The target is a DUF1125 domain-containing protein from Lactococcus. Its site combines a strand, a loop and an adjoining helix, where hydrophobic side chains lie among charged ones. The binder is a nanobody.

Target sequence: MTVESLLKKLDAGINIILKDTHDRTLINFIYRGHTEMFDSAFLNREVNIFRTNCSGTVIVNLEDTKND

Starting nanobody: QVQLQESGGGLVQPGGSLRLSCAASGFTGRGLSMSWVRQAPGEGREWVSRIDLSSGTTFYADSVKGRFTIARDNVKNTLYLLMDSLKSDDTAVYYCARLAYDSSTRRYDLYWGQGTQVTVSS

Computed backbone of the complex, before any changes:
């Protein structure tokens, strides 16, 4: 699934952390209910796995891009 | 330090026009997109328009298609929103946002301006 597909399933106000395959943080943000402000390349990144922590933060590990 | 500063808001009659500006300075990383997002009183934020910075491709919410135009001036580092045929439903604070990526740190950053008020009232 893509980042866009995942975000569209989430409520606004959720804290989201995207990470690479080496568990390094790519971005940490509060999702405000809209995906359209992100560019197409960001939205098309593939999700490897995601989980929530006890604070309700959604933590997402992405697959590498060819430029990673 | 990246800063986004919106201007050009004000009071306008229905059917009127405004041009919003977003001056960007202190760039770090590669700019990926810029957007306009608005928030009416008592409402959540609503995305209005985006431009992809590498391609120049523009996108609009259905509620503003045909009335609003997003544009940028690379020389002045300024994003514009040209608003025509304004309606009372367009009354909101308008925010500018910028997505950037820094390959040296492998991080994305999302920057927001402080907003400019647009009021459409007869």
């Amino acid at each position: 699934m893509t980042v866009e597909s995942l975000l569209k399933k989430l409520d606004a106000g959720i804290n989201i952390i995207l990470k690479d395959t080496h568990d390094r943080t790519l971005i940490n943000f509060i999702y405000r209910g809209h995906t359209e402000m992100f560019d197409s390349a960001f939205l098309n990144r593939e999700v490897n796995i995601f989980r929530t922590n006890c604070s309700g933060t959604v933590i997402v590990n992405l697959e590498d891009t060819k430029n990673d | 330090q990246v800063q986004l500063q919106e201007s050009g808001g004000g009071l306008v009659q229905p059917g009127g026009s405004l041009r919003l500006s977003c001056a960007a300075s202190g760039f770090t990383g590669r700019g990926l997109s810029m957007s306009w997002v608005r928030q009416a009183p008592g409402e959540g934020r609503e995305w209005v328009s985006r431009i992809d910075l590498s391609s120049g491709t523009t996108f609009y919410a259905d509620s503003v298609k045909g009335r609003f135009t997003i544009a940028r001036d690379n020389v002045k580092n300024t994003l514009y929103l040209l608003m025509d045929s304004l309606k009372s439903d367009d009354t909101a604070v308008y925010y500018c946002a910028r997505l950037a990526y820094d390959s040296s740190t492998r991080r994305y950053d999302l920057y927001w301006g402080q907003g400019t008020q647009v009021t459409v009232s007869s």

Residues are numbered sequentially along each chain, not by an antibody scheme. All structures and changes in binding here come from computation, not measurement.

What does p.Arg106Gly, in CDR3, do to the starting design? It is predicted to weaken binding. The arginine rests against target Arg24 despite their like charges, and the glycine variant cannot be placed reliably. Lost packing or a floppier loop may outweigh any relief from repulsion.

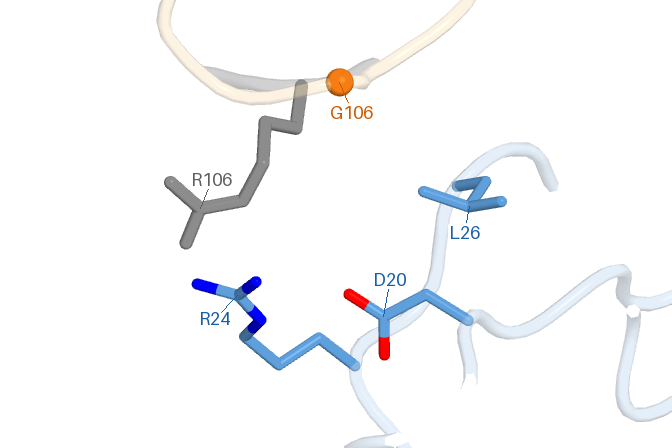
The p.Arg106Gly edit, with the old side chain gray, the new residue orange, and target Asp20, Arg24 and Leu26 blue. In every panel, a dashed line is a polar contact in that particular model; a bond that most other predictions lack is treated as absent in the text.

How does p.Arg50Ala, in CDR2, compare with the start? It is predicted to destabilize the complex greatly. Binder Arg50 lies against target Glu36, Met37 and Phe38 and hydrogen-bonds to the backbone of Glu36 and Phe38. Alanine yields no trustworthy pose, and its methyl group could not supply those bonds.

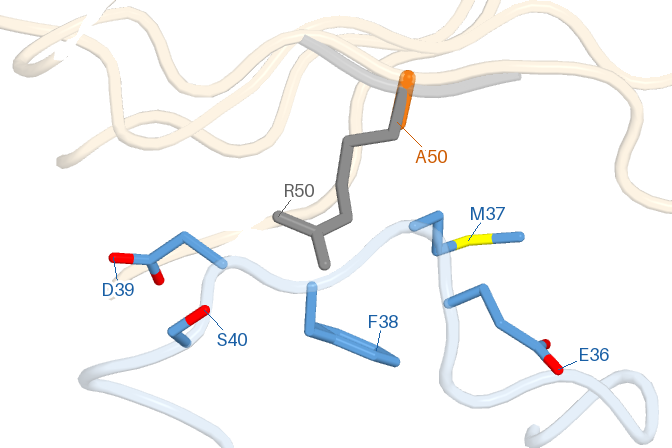
The p.Arg50Ala variant laid onto the earlier pose, with target Glu36 through Ser40.

What follows from p.Phe59Leu, also in CDR2? This step is predicted to weaken binding. The phenylalanine only grazes target Ser40, and the variant's placement is uncertain, so the contacts do not explain the loss.

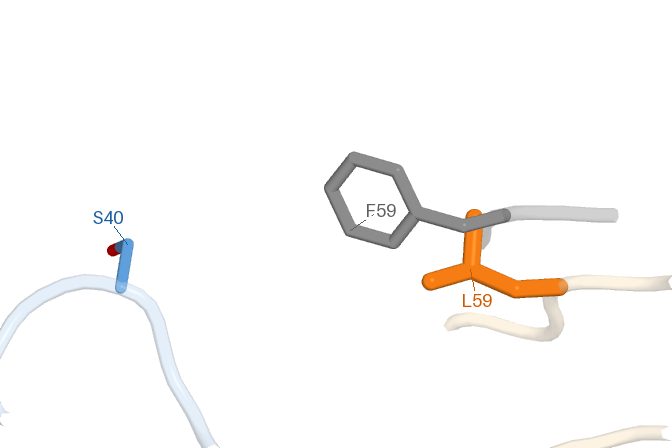
The p.Phe59Leu edit beside target Ser40.

How does the starting design respond to p.Arg50Met? Binding is predicted to weaken sharply, and no dependable pose emerges. Methionine is long and flexible but lacks arginine's hydrogen-bond donors, which suggests that reach alone does not satisfy the target loop.

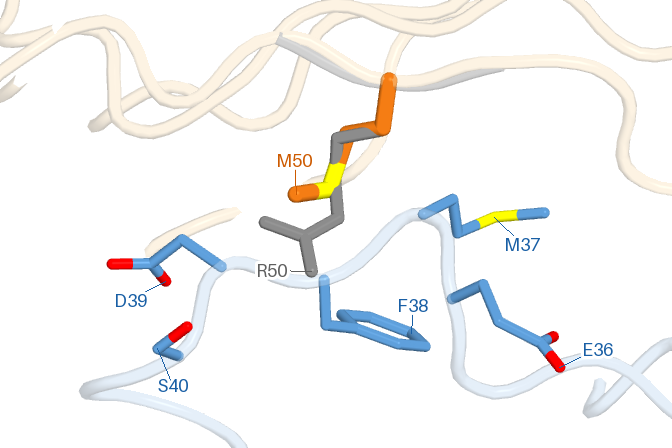
The p.Arg50Met variant on the earlier pose, with target Glu36 through Ser40.

And p.Arg50Phe? It too is predicted to destabilize the complex greatly, leaving the pose unresolved. A ring offers packing surface but cannot donate arginine's bonds to the backbone of target Glu36 and Phe38. That shortcoming, shared by all three replacements, is the likely cause.

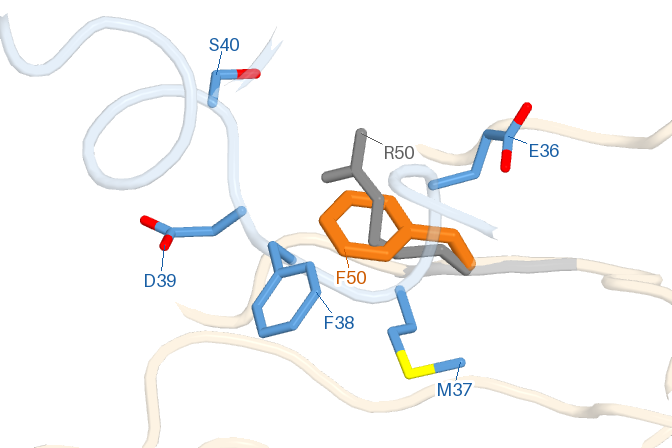
The p.Arg50Phe variant on the earlier pose, with target Glu36 through Ser40.

What happens with p.Leu99Phe, in CDR3? It is predicted to strengthen binding, and the variant becomes the best design so far. Leucine contacts target Phe38 and Phe42, whereas phenylalanine, in a shifted pose, meets Ile27, Phe29 and Phe38. The larger ring plausibly fills this hydrophobic patch better. Elsewhere, binder Arg107 gains a hydrogen bond to target Asn15, binder Arg106 escapes the charge of target Arg24, and binder Leu32 and Ser33 stop packing against target Asp39.

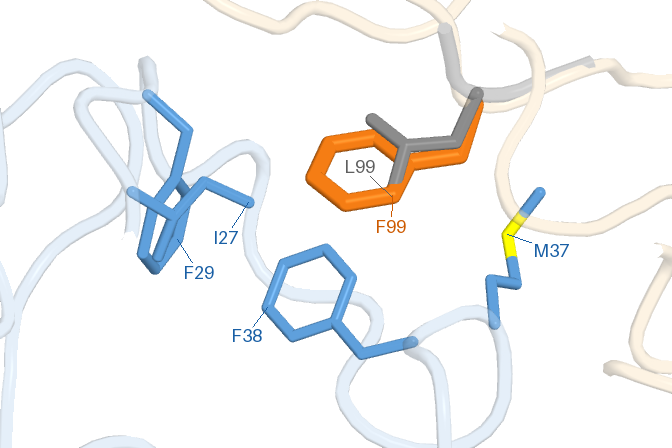
The p.Leu99Phe edit, with the old binder laid onto the new pose, among target Ile27, Phe29, Met37 and Phe38.

With Phe99 in the binder, what does p.Ser54Arg do? Predicted binding stays about the same, and the edit is not kept. This CDR2 serine merely brushes target Asp39. Arginine could in principle pair with that acid, but it makes no lasting target contact.

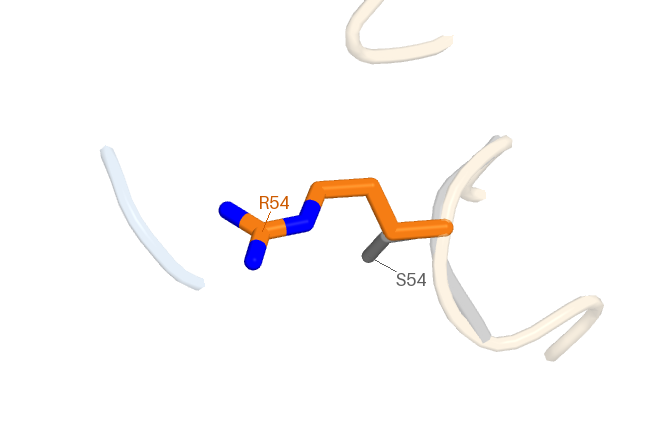
The p.Ser54Arg edit, with the old binder on the new pose and no target residue close enough to draw.

What is the effect of p.Tyr108Phe, in CDR3? The complex is predicted to be about as stable as before, so tyrosine stays. Both rings lie against target Ile27 and Phe29, and both residues form backbone-to-backbone hydrogen bonds with target Asn28 and Ile30. The hydroxyl appears dispensable in this pose.

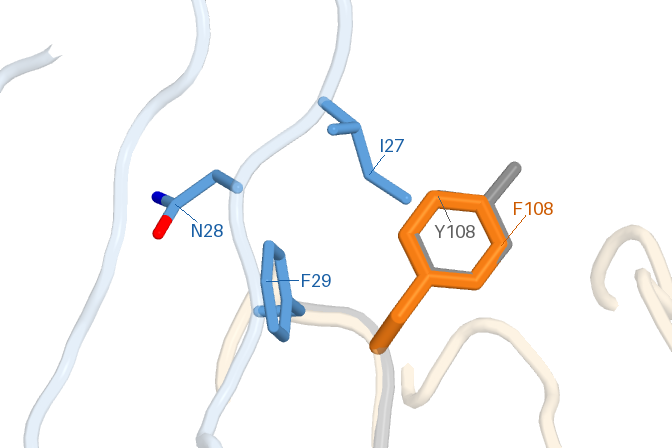
The p.Tyr108Phe edit with target Ile27, Asn28 and Phe29.

How does the neighboring edit p.Arg107Thr fare? It leaves predicted binding essentially unchanged and is set aside. Arginine hydrogen-bonds to target Asn15 and touches Asn28 and Ile30, while threonine only skims Thr25 and Leu26. As the pose shifts, binder Phe99 loses target Ile27 and Phe29, but the binder gains contacts with target Asp39 and Ser40, perhaps in compensation.

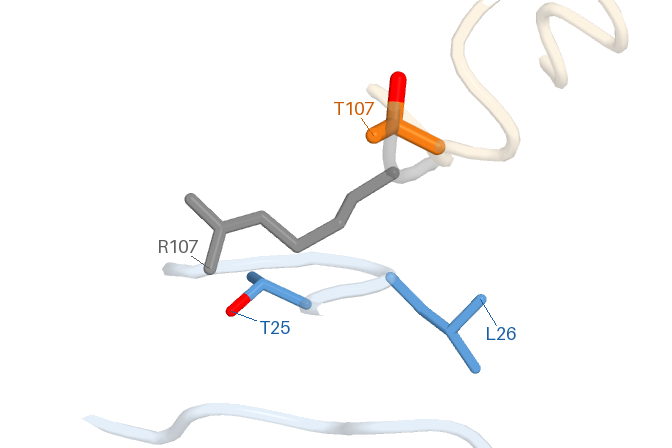
The p.Arg107Thr edit, with the old binder on the new pose, near target Thr25 and Leu26.

What comes of p.Tyr108Leu? This step is predicted to weaken binding severely relative to the best design so far, and no reliable pose is found. Since phenylalanine is tolerated here, the surface at target Ile27 and Phe29 seems to need a broad, flat ring beyond simple hydrophobicity.

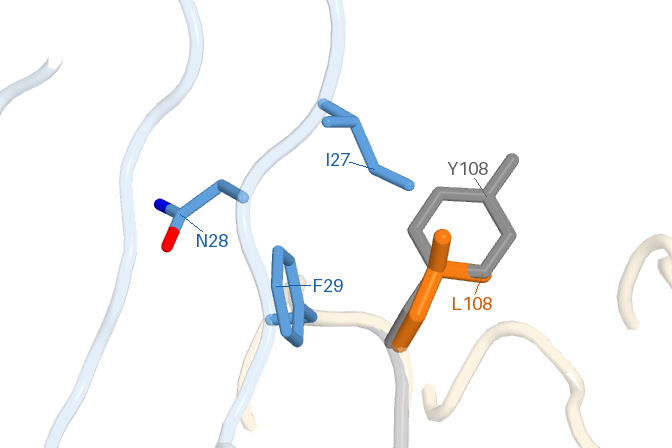
The p.Tyr108Leu edit with target Ile27, Asn28 and Phe29.

What does p.Asp109His, in CDR3, change? It is predicted to stabilize the complex and is carried forward with binder Phe99. Aspartate contacts target Ile30 and forms a salt bridge with Arg32, yet histidine has no steady partner. The pose shifts: binder Leu32 and Ser33 regain target Asp39, while binder Asp52 avoids that residue's like charge and hydrogen-bonds to target Ser40. Binder Ser35 and Phe99 lose target Met37 and Ile27, respectively. The benefit probably arises indirectly, through this rearrangement.

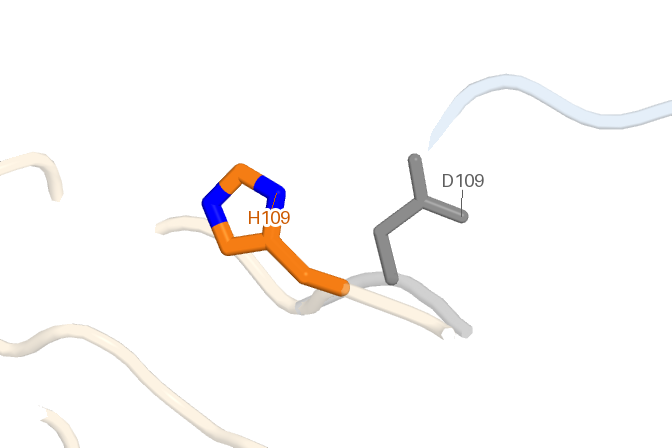
The p.Asp109His edit, with the old binder on the new pose and no target residue close enough to draw.

On this background, what does p.Arg107Phe do? It is predicted to weaken binding. Arginine now rests against target Thr25 alone, and phenylalanine extends that to Leu26 and Ile27, so the contacts do not account for the loss. With threonine tolerated earlier, the position may prefer a polar side chain to a bulky ring.

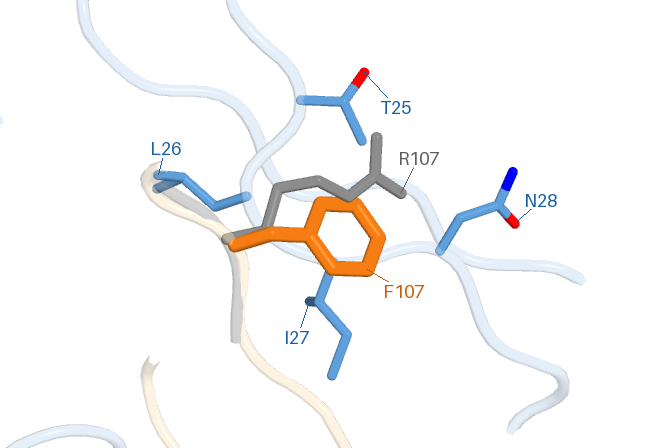
The p.Arg107Phe edit with target Thr25 through Asn28.

What about the CDR2 charge reversal p.Asp52Lys? The edit is predicted to destabilize the complex. Aspartate sits against target Asp39 and hydrogen-bonds to Ser40, including its backbone, whereas lysine scarcely reaches Asp39. Binder Ser33 gains a hydrogen bond to target Asp39 but loses one to the Met37 backbone, and binder Arg45 nears the like charge of target Arg32. A short hydrogen-bond acceptor seems to matter more here than opposite charge.

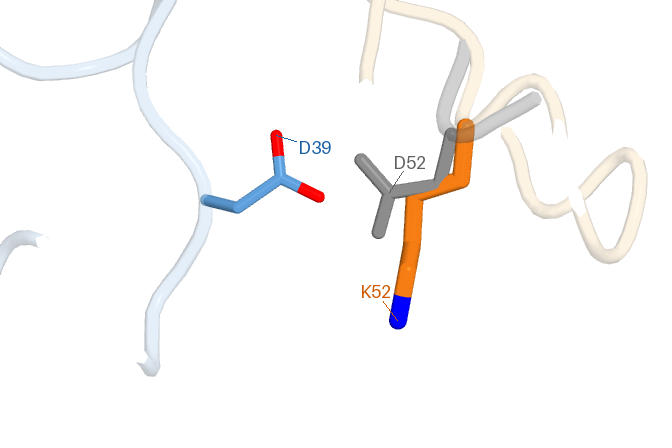
The p.Asp52Lys edit, with the old binder on the new pose, beside target Asp39.

How does p.Tyr108Val compare with the best design so far? Binding is predicted to weaken greatly. In the current pose, tyrosine pairs its backbone with target Leu26, covers Leu26, Ile27 and Phe42, and hydrogen-bonds to target Arg45. The variant cannot be positioned with confidence. Like leucine, valine presumably cannot replace the ring's surface.

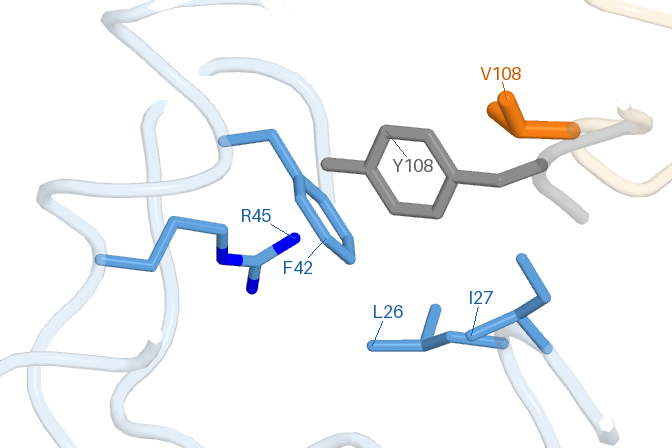
The p.Tyr108Val variant on the earlier pose, with target Leu26, Ile27, Phe42 and Arg45.

Where does p.Arg107Gln lead? Predicted stability hardly moves, and arginine remains. Contact with target Thr25 is traded for contact with Leu26. As with threonine, a neutral polar residue serves about equally well, suggesting that the positive charge is unnecessary.

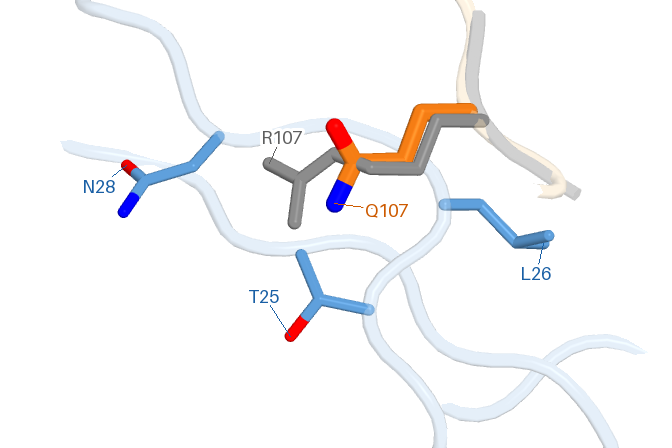
The p.Arg107Gln edit with target Thr25, Leu26 and Asn28.

What results from p.Tyr101Trp, in CDR3? It is predicted to strengthen binding and is kept. Tyrosine makes only glancing contact with target Asp68, while tryptophan settles against target Leu26. Binder Arg106 also gains a salt bridge with target Asp20. Both the larger ring's hydrophobic contact and the new ion pair may contribute.

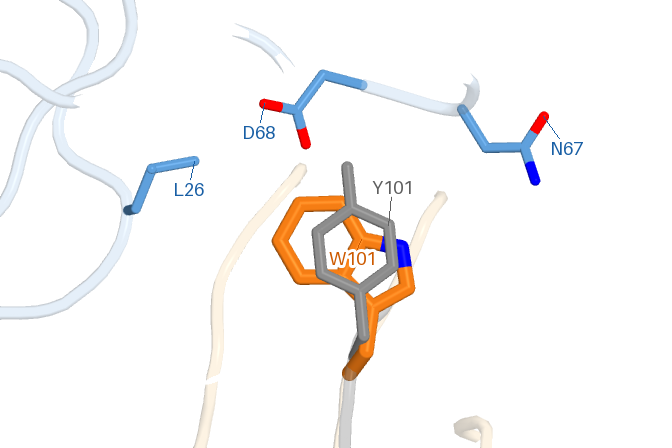
The p.Tyr101Trp edit with target Leu26, Asn67 and Asp68.

The best design overall carries p.Leu99Phe/p.Tyr101Trp/p.Asp109His, which together are predicted to strengthen binding greatly over the start.

Final sequence: QVQLQESGGGLVQPGGSLRLSCAASGFTGRGLSMSWVRQAPGEGREWVSRIDLSSGTTFYADSVKGRFTIARDNVKNTLYLLMDSLKSDDTAVYYCARFAWDSSTRRYHLYWGQGTQVTVSS

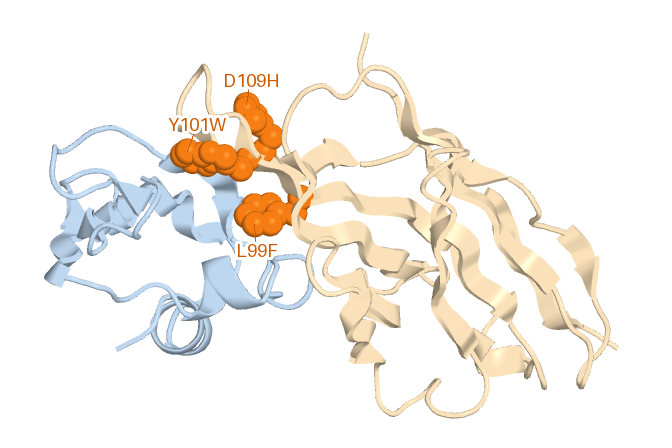
The whole final complex, with the target pale blue, the binder pale orange and the side chains that differ from the start as orange spheres.

The predictions favor a binder that holds the target's loop with hydrogen bonds and covers the nearby hydrophobic surface with aromatic rings. On the polar side, they favor arginine at binder position 50, bonding to the backbone of target Glu36 and Phe38, and aspartate at 52, bonding to target Ser40. Binder framework residues Val37, Trp47 and Trp112 surround target Met37, though no edit tests them.

In CDR3, they favor phenylalanine at 99 against target Phe38 and Phe42, tryptophan at 101 against target Leu26, and an aromatic ring at 108 over target Leu26, Ile27 and Phe42. Histidine is preferred to aspartate at binder position 109, apparently for its effect on the pose, while 54 and 107 tolerate the polar replacements tried. The binder edits to avoid most are nonpolar residues at 50 and aliphatic ones at 108, followed by lysine at 52, leucine at 59, glycine at 106 and phenylalanine at 107.